Side-chain replacements in a minibinder against a type I restriction modification specificity protein

The target is a bacterial type I restriction modification DNA specificity domain protein, or possibly one domain of it.

Target sequence: MKNVKLAELVISLESGGRPKGGAIEEIDGAIPSIGAEHLNNDGGFNLKNIKYIPKKYFKELSTGIIKTEDILIVKDGATTGKTSFVSSGFPFTEAAVNEHVFILKLDKQLANPQFVFQFLRSKVGRKQILNDFRGATVGGISKRFVEIVQVPLPPLSEQIQIAEILT

Starting minibinder sequence: MSLKEFIEGFSEEEKKEIRGALLAFALFKSDGELAKKAFDKIDEILKKFSENPELVEEYMAEKKEFLEEVEENGEEFVELGKKLAEELE

Predicted starting complex, target first:
Amino acid sequence: MKNVKLAELVISLESGGRPKGGAIEEIDGAIPSIGAEHLNNDGGFNLKNIKYIPKKYFKELSTGIIKTEDILIVKDGATTGKTSFVSSGFPFTEAAVNEHVFILKLDKQLANPQFVFQFLRSKVGRKQILNDFRGATVGGISKRFVEIVQVPLPPLSEQIQIAEILT
Amino acid sequence: MSLKEFIEGFSEEEKKEIRGALLAFALFKSDGELAKKAFDKIDEILKKFSENPELVEEYMAEKKEFLEEVEENGEEFVELGKKLAEELE
Repeated sequence: MKNVKLAELVISLESGGRPKGGAIEEIDGAIPSIGAEHLNNDGGFNLKNIKYIPKKYFKELSTGIIKTEDILIVKDGATTGKTSFVSSGFPFTEAAVNEHVFILKLDKQLANPQFVFQFLRSKVGRKQILNDFRGATVGGISKRFVEIVQVPLPPLSEQIQIAEILT
Repeated sequence: MSLKEFIEGFSEEEKKEIRGALLAFALFKSDGELAKKAFDKIDEILKKFSENPELVEEYMAEKKEFLEEVEENGEEFVELGKKLAEELE
């Protein structure tokens, strides 16, 4: 089994942000802003009490925009390392992450996103993400975790087969 | 009936699913939740063993022992899982 550094499979690792004045109420045209509290412990989402950002701010974003098959990872706080997968069942057409959540976007020619997600949420993957830190402090994880994490990477056809079983 | 003859009765789709489950188990054996998902899928596909009591007893003994040994030993069961996956290809 070939192990590959996670960074080699990544198109981008993006941080979310915060608009001036912070999050806003749900109004016409406001865009959902996904935070750490919205990632559940099962690799999915708990979409209660959604915060919003202005559409003008969202249109100006070049990073932090959520797309199907993205992997979301809590960057800091009490649930650092919590990981969720943006499936086709994700209910928002337009959404962004806030400053406490990373978006990991994978090169689909190199790796199946669902397969990599299952590895990252596993005990081994989670341990590697958190061992990137100096004692896993409240300071969170840095973007360097993609340089540390080693992904066991079978051929893409096998990744797809494995992902289908685990999903 | 031998285990090989039993497996040859599976559809091509069933063979692929079993292969995927064995590969998943070999890769995620140390993660109890993911290992259980892989085994539950194998059980679903291999329910045809229930039509042959001798094979059912053999399978159930191997499954139980396999799960116990996975908790205690790693690499040997990864290699076994890979060999079984190759035979179902």

All structures and outcomes described here are computed predictions, not laboratory measurements.

The first variant carries L27I, in helix 2 of the binder, and its predicted effect on binding is essentially nil. Leucine lies against target M1, F115 and P152, while isoleucine keeps M1 and F115 and trades P152 for P154. Elsewhere, binder R19 loses its packing on target E158 and its hydrogen bond to Q161, and binder A21 leaves target I165. The nonpolar patch seems to accept either isomer, and the starting design remains the current lead.

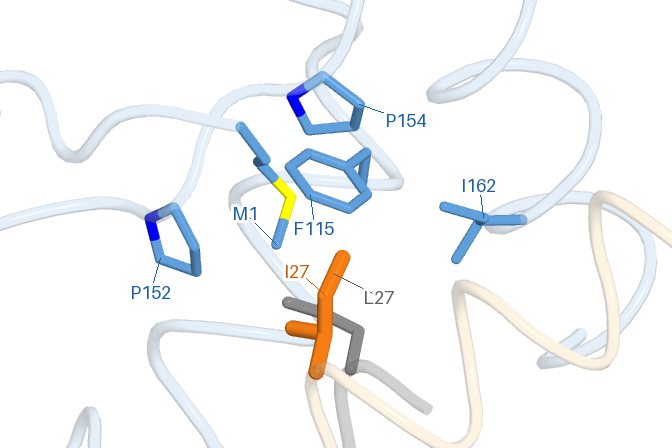
Binder L27I beside target M1, F115, P152 and P154, with the old side chain in gray, the new one in orange and target residues in blue. The close-ups each come from a single predicted structure, whose polar contacts are dashed; the text counts only contacts that most of the models share.

Predicted affinity for the variant combining R19N and L34K goes down. In the current lead, R19 of helix 2 forms a salt bridge with target E158 and a hydrogen bond to Q161, while L34 of helix 3 rests on target L166. The variant cannot be placed reliably, so its contacts are unknown. Removing a charge pair and putting a charge beside a leucine could each be costly.

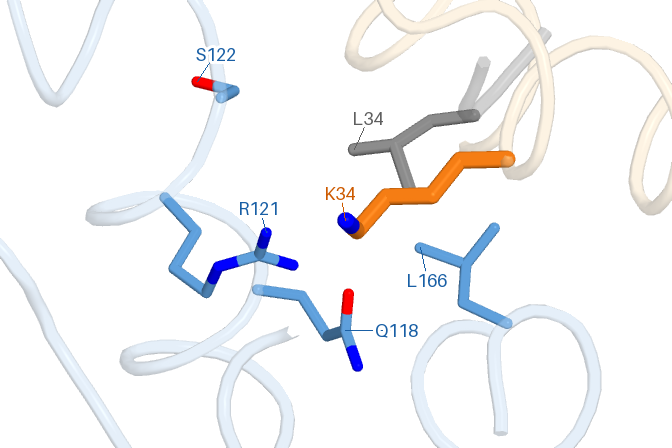
Binder L34K with target Q118, R121, S122 and L166.

The verdict on E33W with A38E, both in helix 3, is far poorer predicted binding. Binder E33 originally pairs with target R121, and binder A38 grazes target I165. No dependable complex emerges for the variant, but tryptophan cannot keep the salt bridge, and glutamate brings charge toward a nonpolar side chain. Either may contribute.

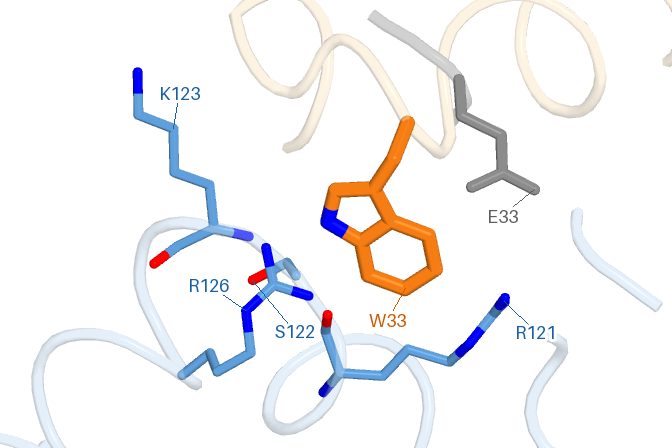
Binder E33W near target R121, S122, K123 and R126.

For the variant with I7F and F28I, modelled binding deteriorates. Binder I7, in helix 1, has no lasting contact with the target, whereas F28, in helix 2, sits among target Q118, F119, S122 and L166. Isoleucine plausibly cannot fill the space of that aromatic ring. However, the new arrangement is uncertain, and added bulk in helix 1 might also disturb the binder.

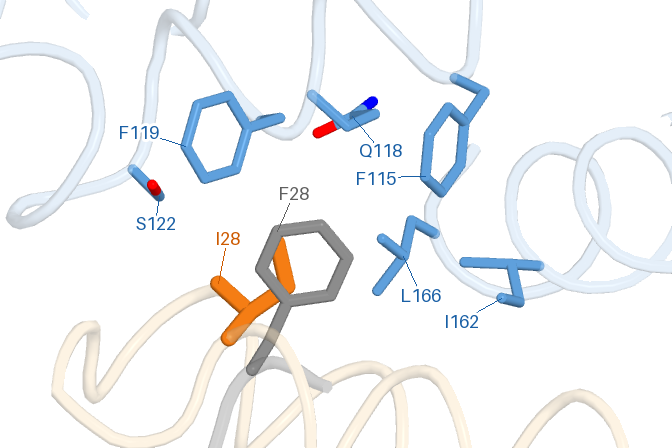
Binder F28I among target F115, Q118, F119, S122 and L166.

When E17Y, L27I and E33R enter the binder together, predicted affinity falls. No trustworthy placement is available to compare with the current lead, where E17 of helix 2 only brushes target I165. Since L27I alone is about neutral, suspicion falls on the other replacements, especially E33R, which would turn an attraction to target R121 into a repulsion.

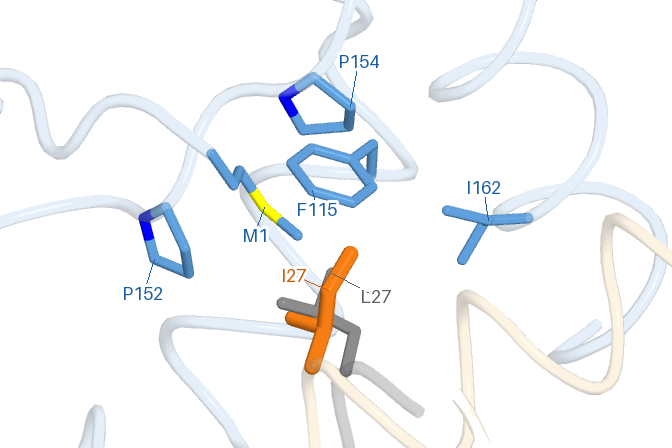
Binder L27I with target M1, F115, P152, P154 and I162.

The combined effect of R19K, S30P and D31S is to reduce predicted binding sharply. In the loop after helix 2, binder S30 lightly touches target K123 and V124, and binder D31 lies on target S122 while hydrogen bonding to the K123 backbone. The variant's geometry is unresolved. Proline may distort the loop, serine may miss the backbone bond, and lysine may not reproduce arginine's hold on target E158 and Q161.

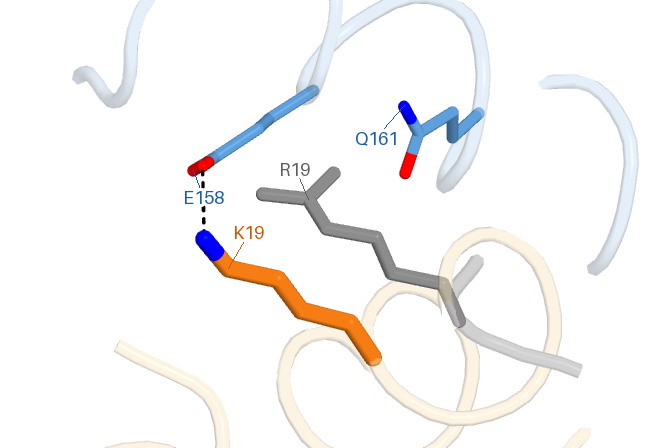
Binder R19K beside target E158 and Q161.

Predicted affinity for the variant with L23T, L27I and S30Q goes up. In helix 2, binder L23 lies against target E158 and I162. Threonine keeps I162, reaches P154 and hydrogen bonds to E158, which may suit a spot where nonpolar and charged surfaces meet. Binder I27 covers target M1, F115, P152 and P154, while Q30, like serine, only skims target K123 and V124. The gain comes despite the loss of binder R19's hydrogen bond to target Q161 and of packing by binder A21 and A24 on target I165 and L166. No single replacement can take the credit, and all three pass into the current lead.

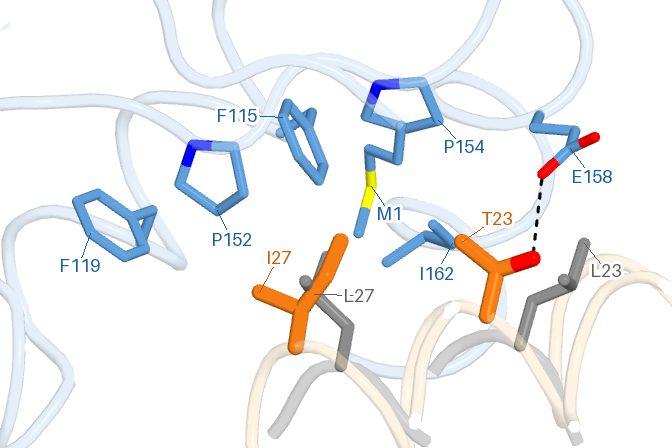
Binder L27I and L23T with target M1, F115, P152, P154, E158 and I162.

For E69D, in helix 4, the prediction is that binding is unaffected. Neither acid steadily touches the target. Binder I27 picks up a contact with target F119, to no evident benefit, and the replacement is not kept.

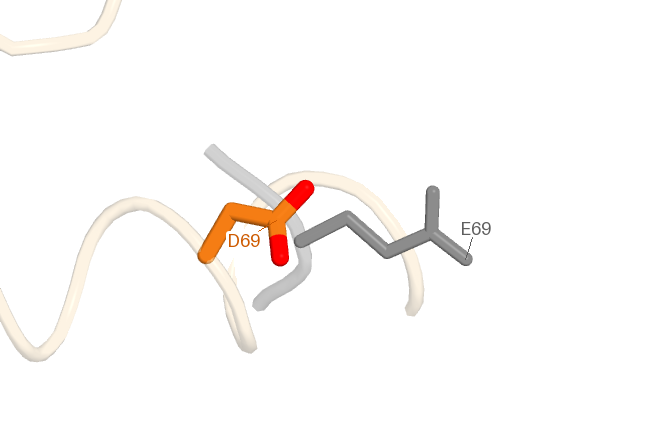
Binder E69D, with the old binder laid onto the new pose and no target residue near enough to draw.

With L55K, also in helix 4, modelled binding persists essentially unchanged. Neither leucine nor lysine engages the target, which may be why the added charge is tolerated. The current lead stands.

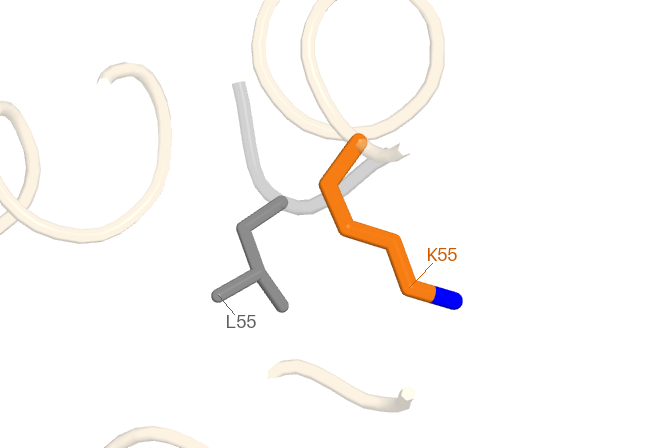
Binder L55K, with the old binder superimposed on the new pose and no target residue within drawing range.

When E13L, A24V and D31E are introduced, predicted affinity falls steeply. In helix 2 of the current lead, E13 grazes target Q161 and A24 sits against target I162. The variant has no reliable bound arrangement. Valine may crowd a space fitted to alanine, and the longer glutamate may misplace the loop's hydrogen bond to the target K123 backbone, but these effects cannot be separated.

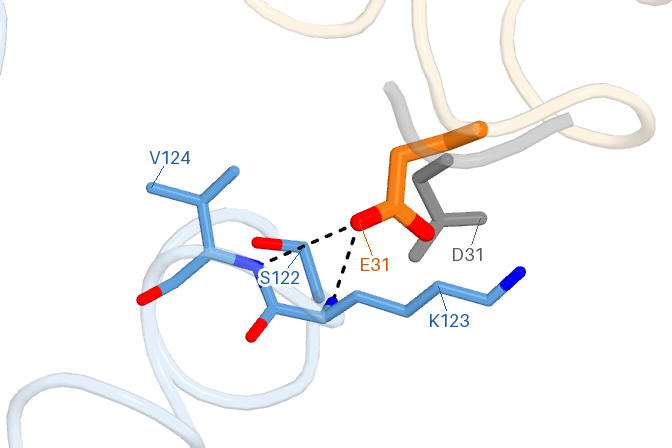
Binder D31E beside target S122, K123 and V124.

What K37N does to predicted binding is to reduce it greatly. This helix 3 lysine lies along target L166 and hydrogen bonds to its backbone, whereas the shorter asparagine scarcely reaches target I165 and L166. The reach of lysine apparently matters more than any repulsion from the nearby positive charge of target R121.

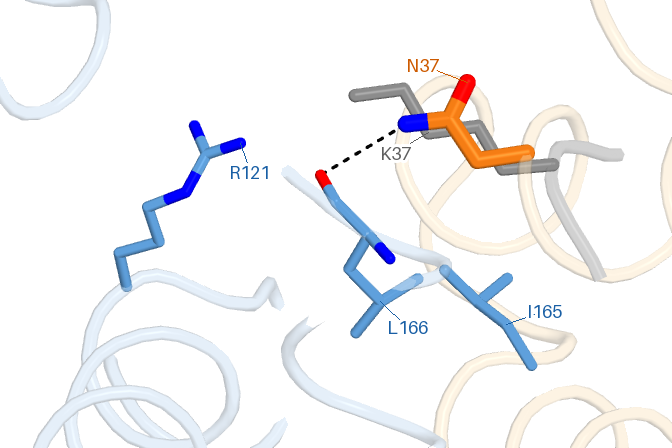
Binder K37N with target R121, I165 and L166.

Predicted affinity for the K16Q variant stays about the same. The lysine, in helix 2, rests on target Q161, while glutamine makes only glancing contact with target S157, E158 and Q161. That packing seems to contribute little, and the current lead is unchanged.

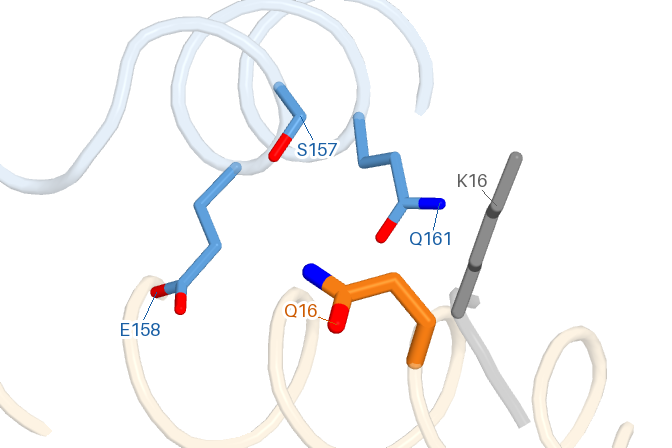
Binder K16Q near target S157, E158 and Q161.

The result for F66K, in helix 4, is greatly improved predicted binding. Neither side chain makes steady contact with the target, and at the interface binder K16 merely exchanges packing on target Q161 for a backbone hydrogen bond to it. These contacts do not explain so large a gain, although an indirect effect on the binder's helices is conceivable. The variant becomes the current lead.

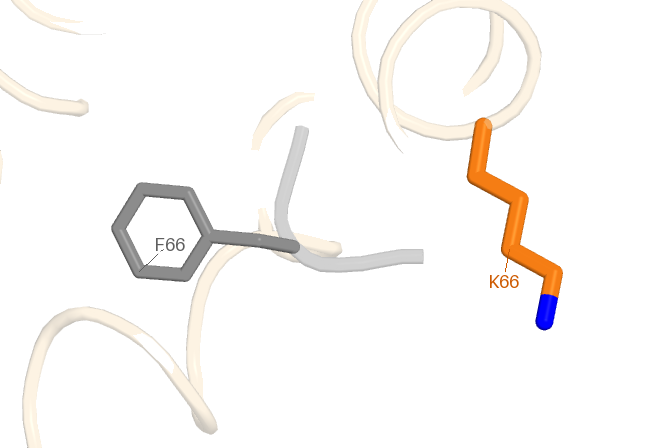
Binder F66K, with the old binder overlaid on the new pose and no target residue close enough to show.

For the D31A variant, modelled binding deteriorates severely. Alanine only brushes target S122 and lacks the carboxylate that can accept a hydrogen bond from the K123 backbone. The binder also loses the E33 salt bridge to target R121, L34 packing on target S122 and the K16 backbone bond to target Q161, although T23 gains packing on target E158. The spread of these losses suggests that the loop aspartate positions both neighbouring helices.

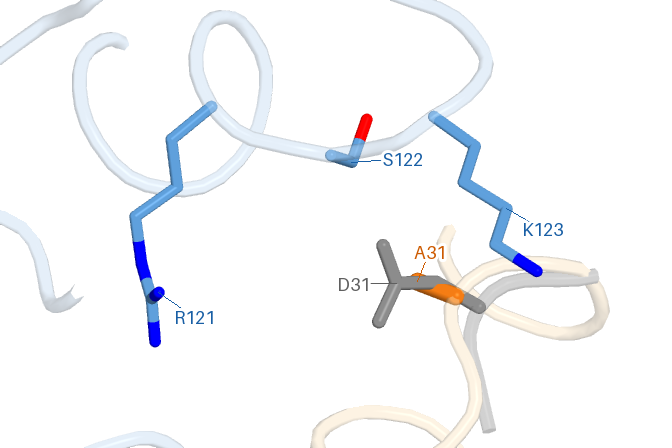
Binder D31A with target R121, S122 and K123.

When G20V and L55K are placed in the binder, predicted affinity rises. Glycine in helix 2 hardly meets target Q161, I162 and I165, whereas valine settles against E158 and Q161. Binder K16 loses its backbone bond to target Q161, and binder R19 and T23 lose packing on target E158 and P154, respectively. K55 still has no steady target contact and is neutral alone in an earlier background, so valine filling a gap is the likelier cause. Both replacements join the current lead.

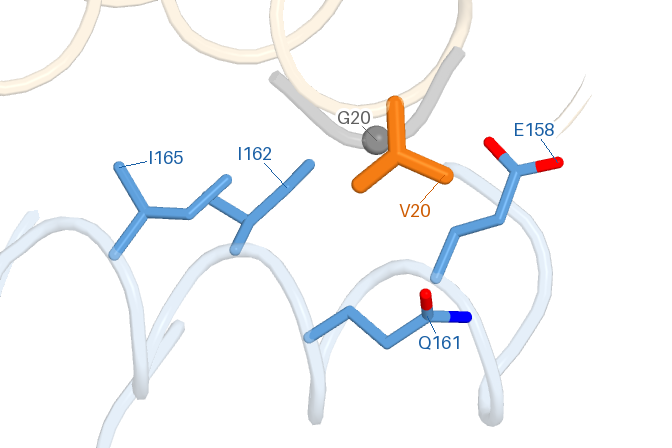
Binder G20V beside target E158, Q161, I162 and I165.

Together, V20D, I27V and A38I reduce predicted binding relative to the current lead. Binder D20 still contacts target Q161 but sets a negative charge near E158. The smaller V27 keeps target M1 and P152 while losing F115 and P154. Binder I38 gains packing on target L166, and binder R19 and T23 regain it on target E158 and P154. Repulsion, thinner nonpolar coverage or both plausibly outweigh these additions.

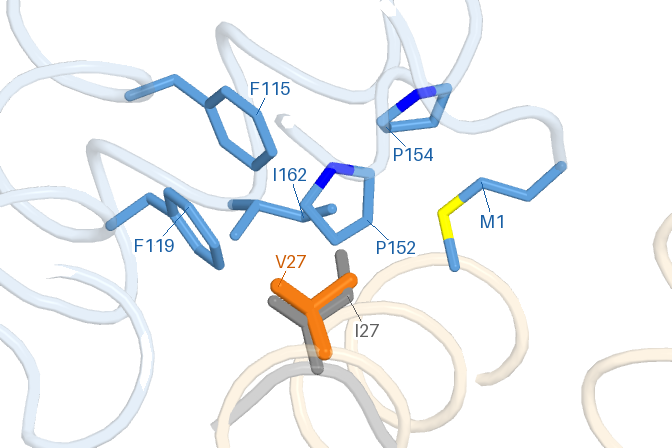
Binder I27V with target M1, F115, F119, P152 and P154.

Predicted affinity for the K36E variant holds level. Although this helix 3 position adjoins binder K37, neither lysine nor glutamate has a persistent partner on the target, which probably makes the charge reversal harmless. It is not carried forward.

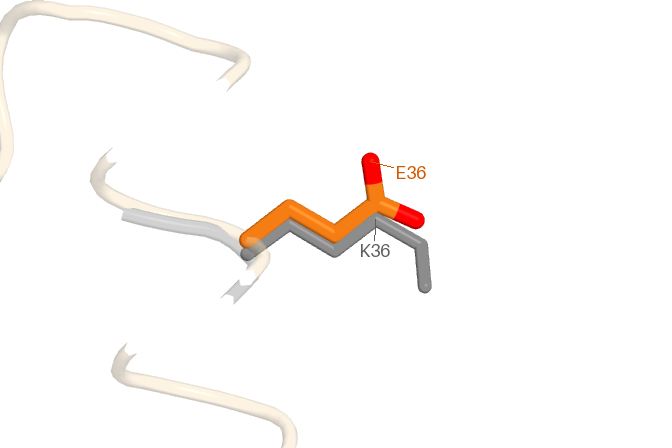
Binder K36E, with no target residue near enough to be drawn.

The best design overall carries G20V, L23T, L27I, S30Q, L55K and F66K. Its interface is modelled with confidence, and it is predicted to bind far better than the starting design.

Final sequence: MSLKEFIEGFSEEEKKEIRVALTAFAIFKQDGELAKKAFDKIDEILKKFSENPEKVEEYMAEKKEKLEEVEENGEEFVELGKKLAEELE

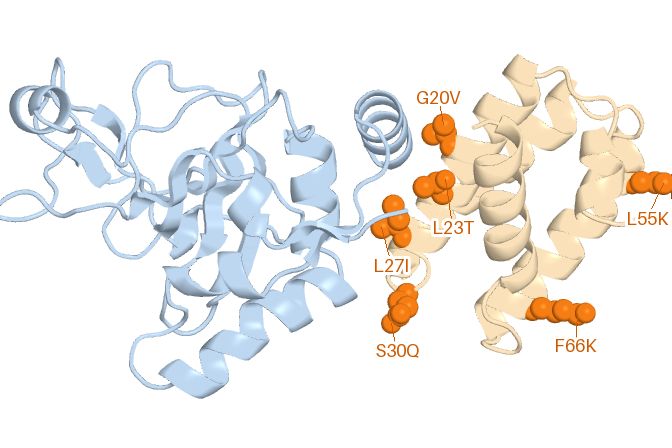
The whole final complex, with the target in pale blue, the binder in pale orange and side chains that differ from the start as orange spheres.

Against this target, the predictions favor an interface carried by binder helix 2, the following loop and helix 3. Helix 2 is best served by isoleucine or leucine at position 27, on the patch around target M1, F115 and P152, and probably by an aromatic ring at 28, among target F115, Q118, F119, S122 and L166. Compact binder residues T23 and A24 meet target I162, V20 fills the space by target E158 and Q161, and R19 supplies a positive partner for target E158.

The clearest requirements, each isolated by a single replacement, are binder D31 and K37, whose side chains have the chemistry and reach to hydrogen bond to the target backbone at K123 and L166. Around them, binder Q30 rests on target V124, L34 on target S122 and L166, and K41 on target I165. Away from the interface, lysine is favored over phenylalanine at binder position 66, for reasons the contacts leave open. The predictions argue most firmly against shortening binder D31 or K37. More tentatively, since the evidence comes from combined replacements, they disfavor acids at binder positions 20 and 38, a positive charge at 33 or 34, proline in the loop, and smaller side chains at 27 or 28.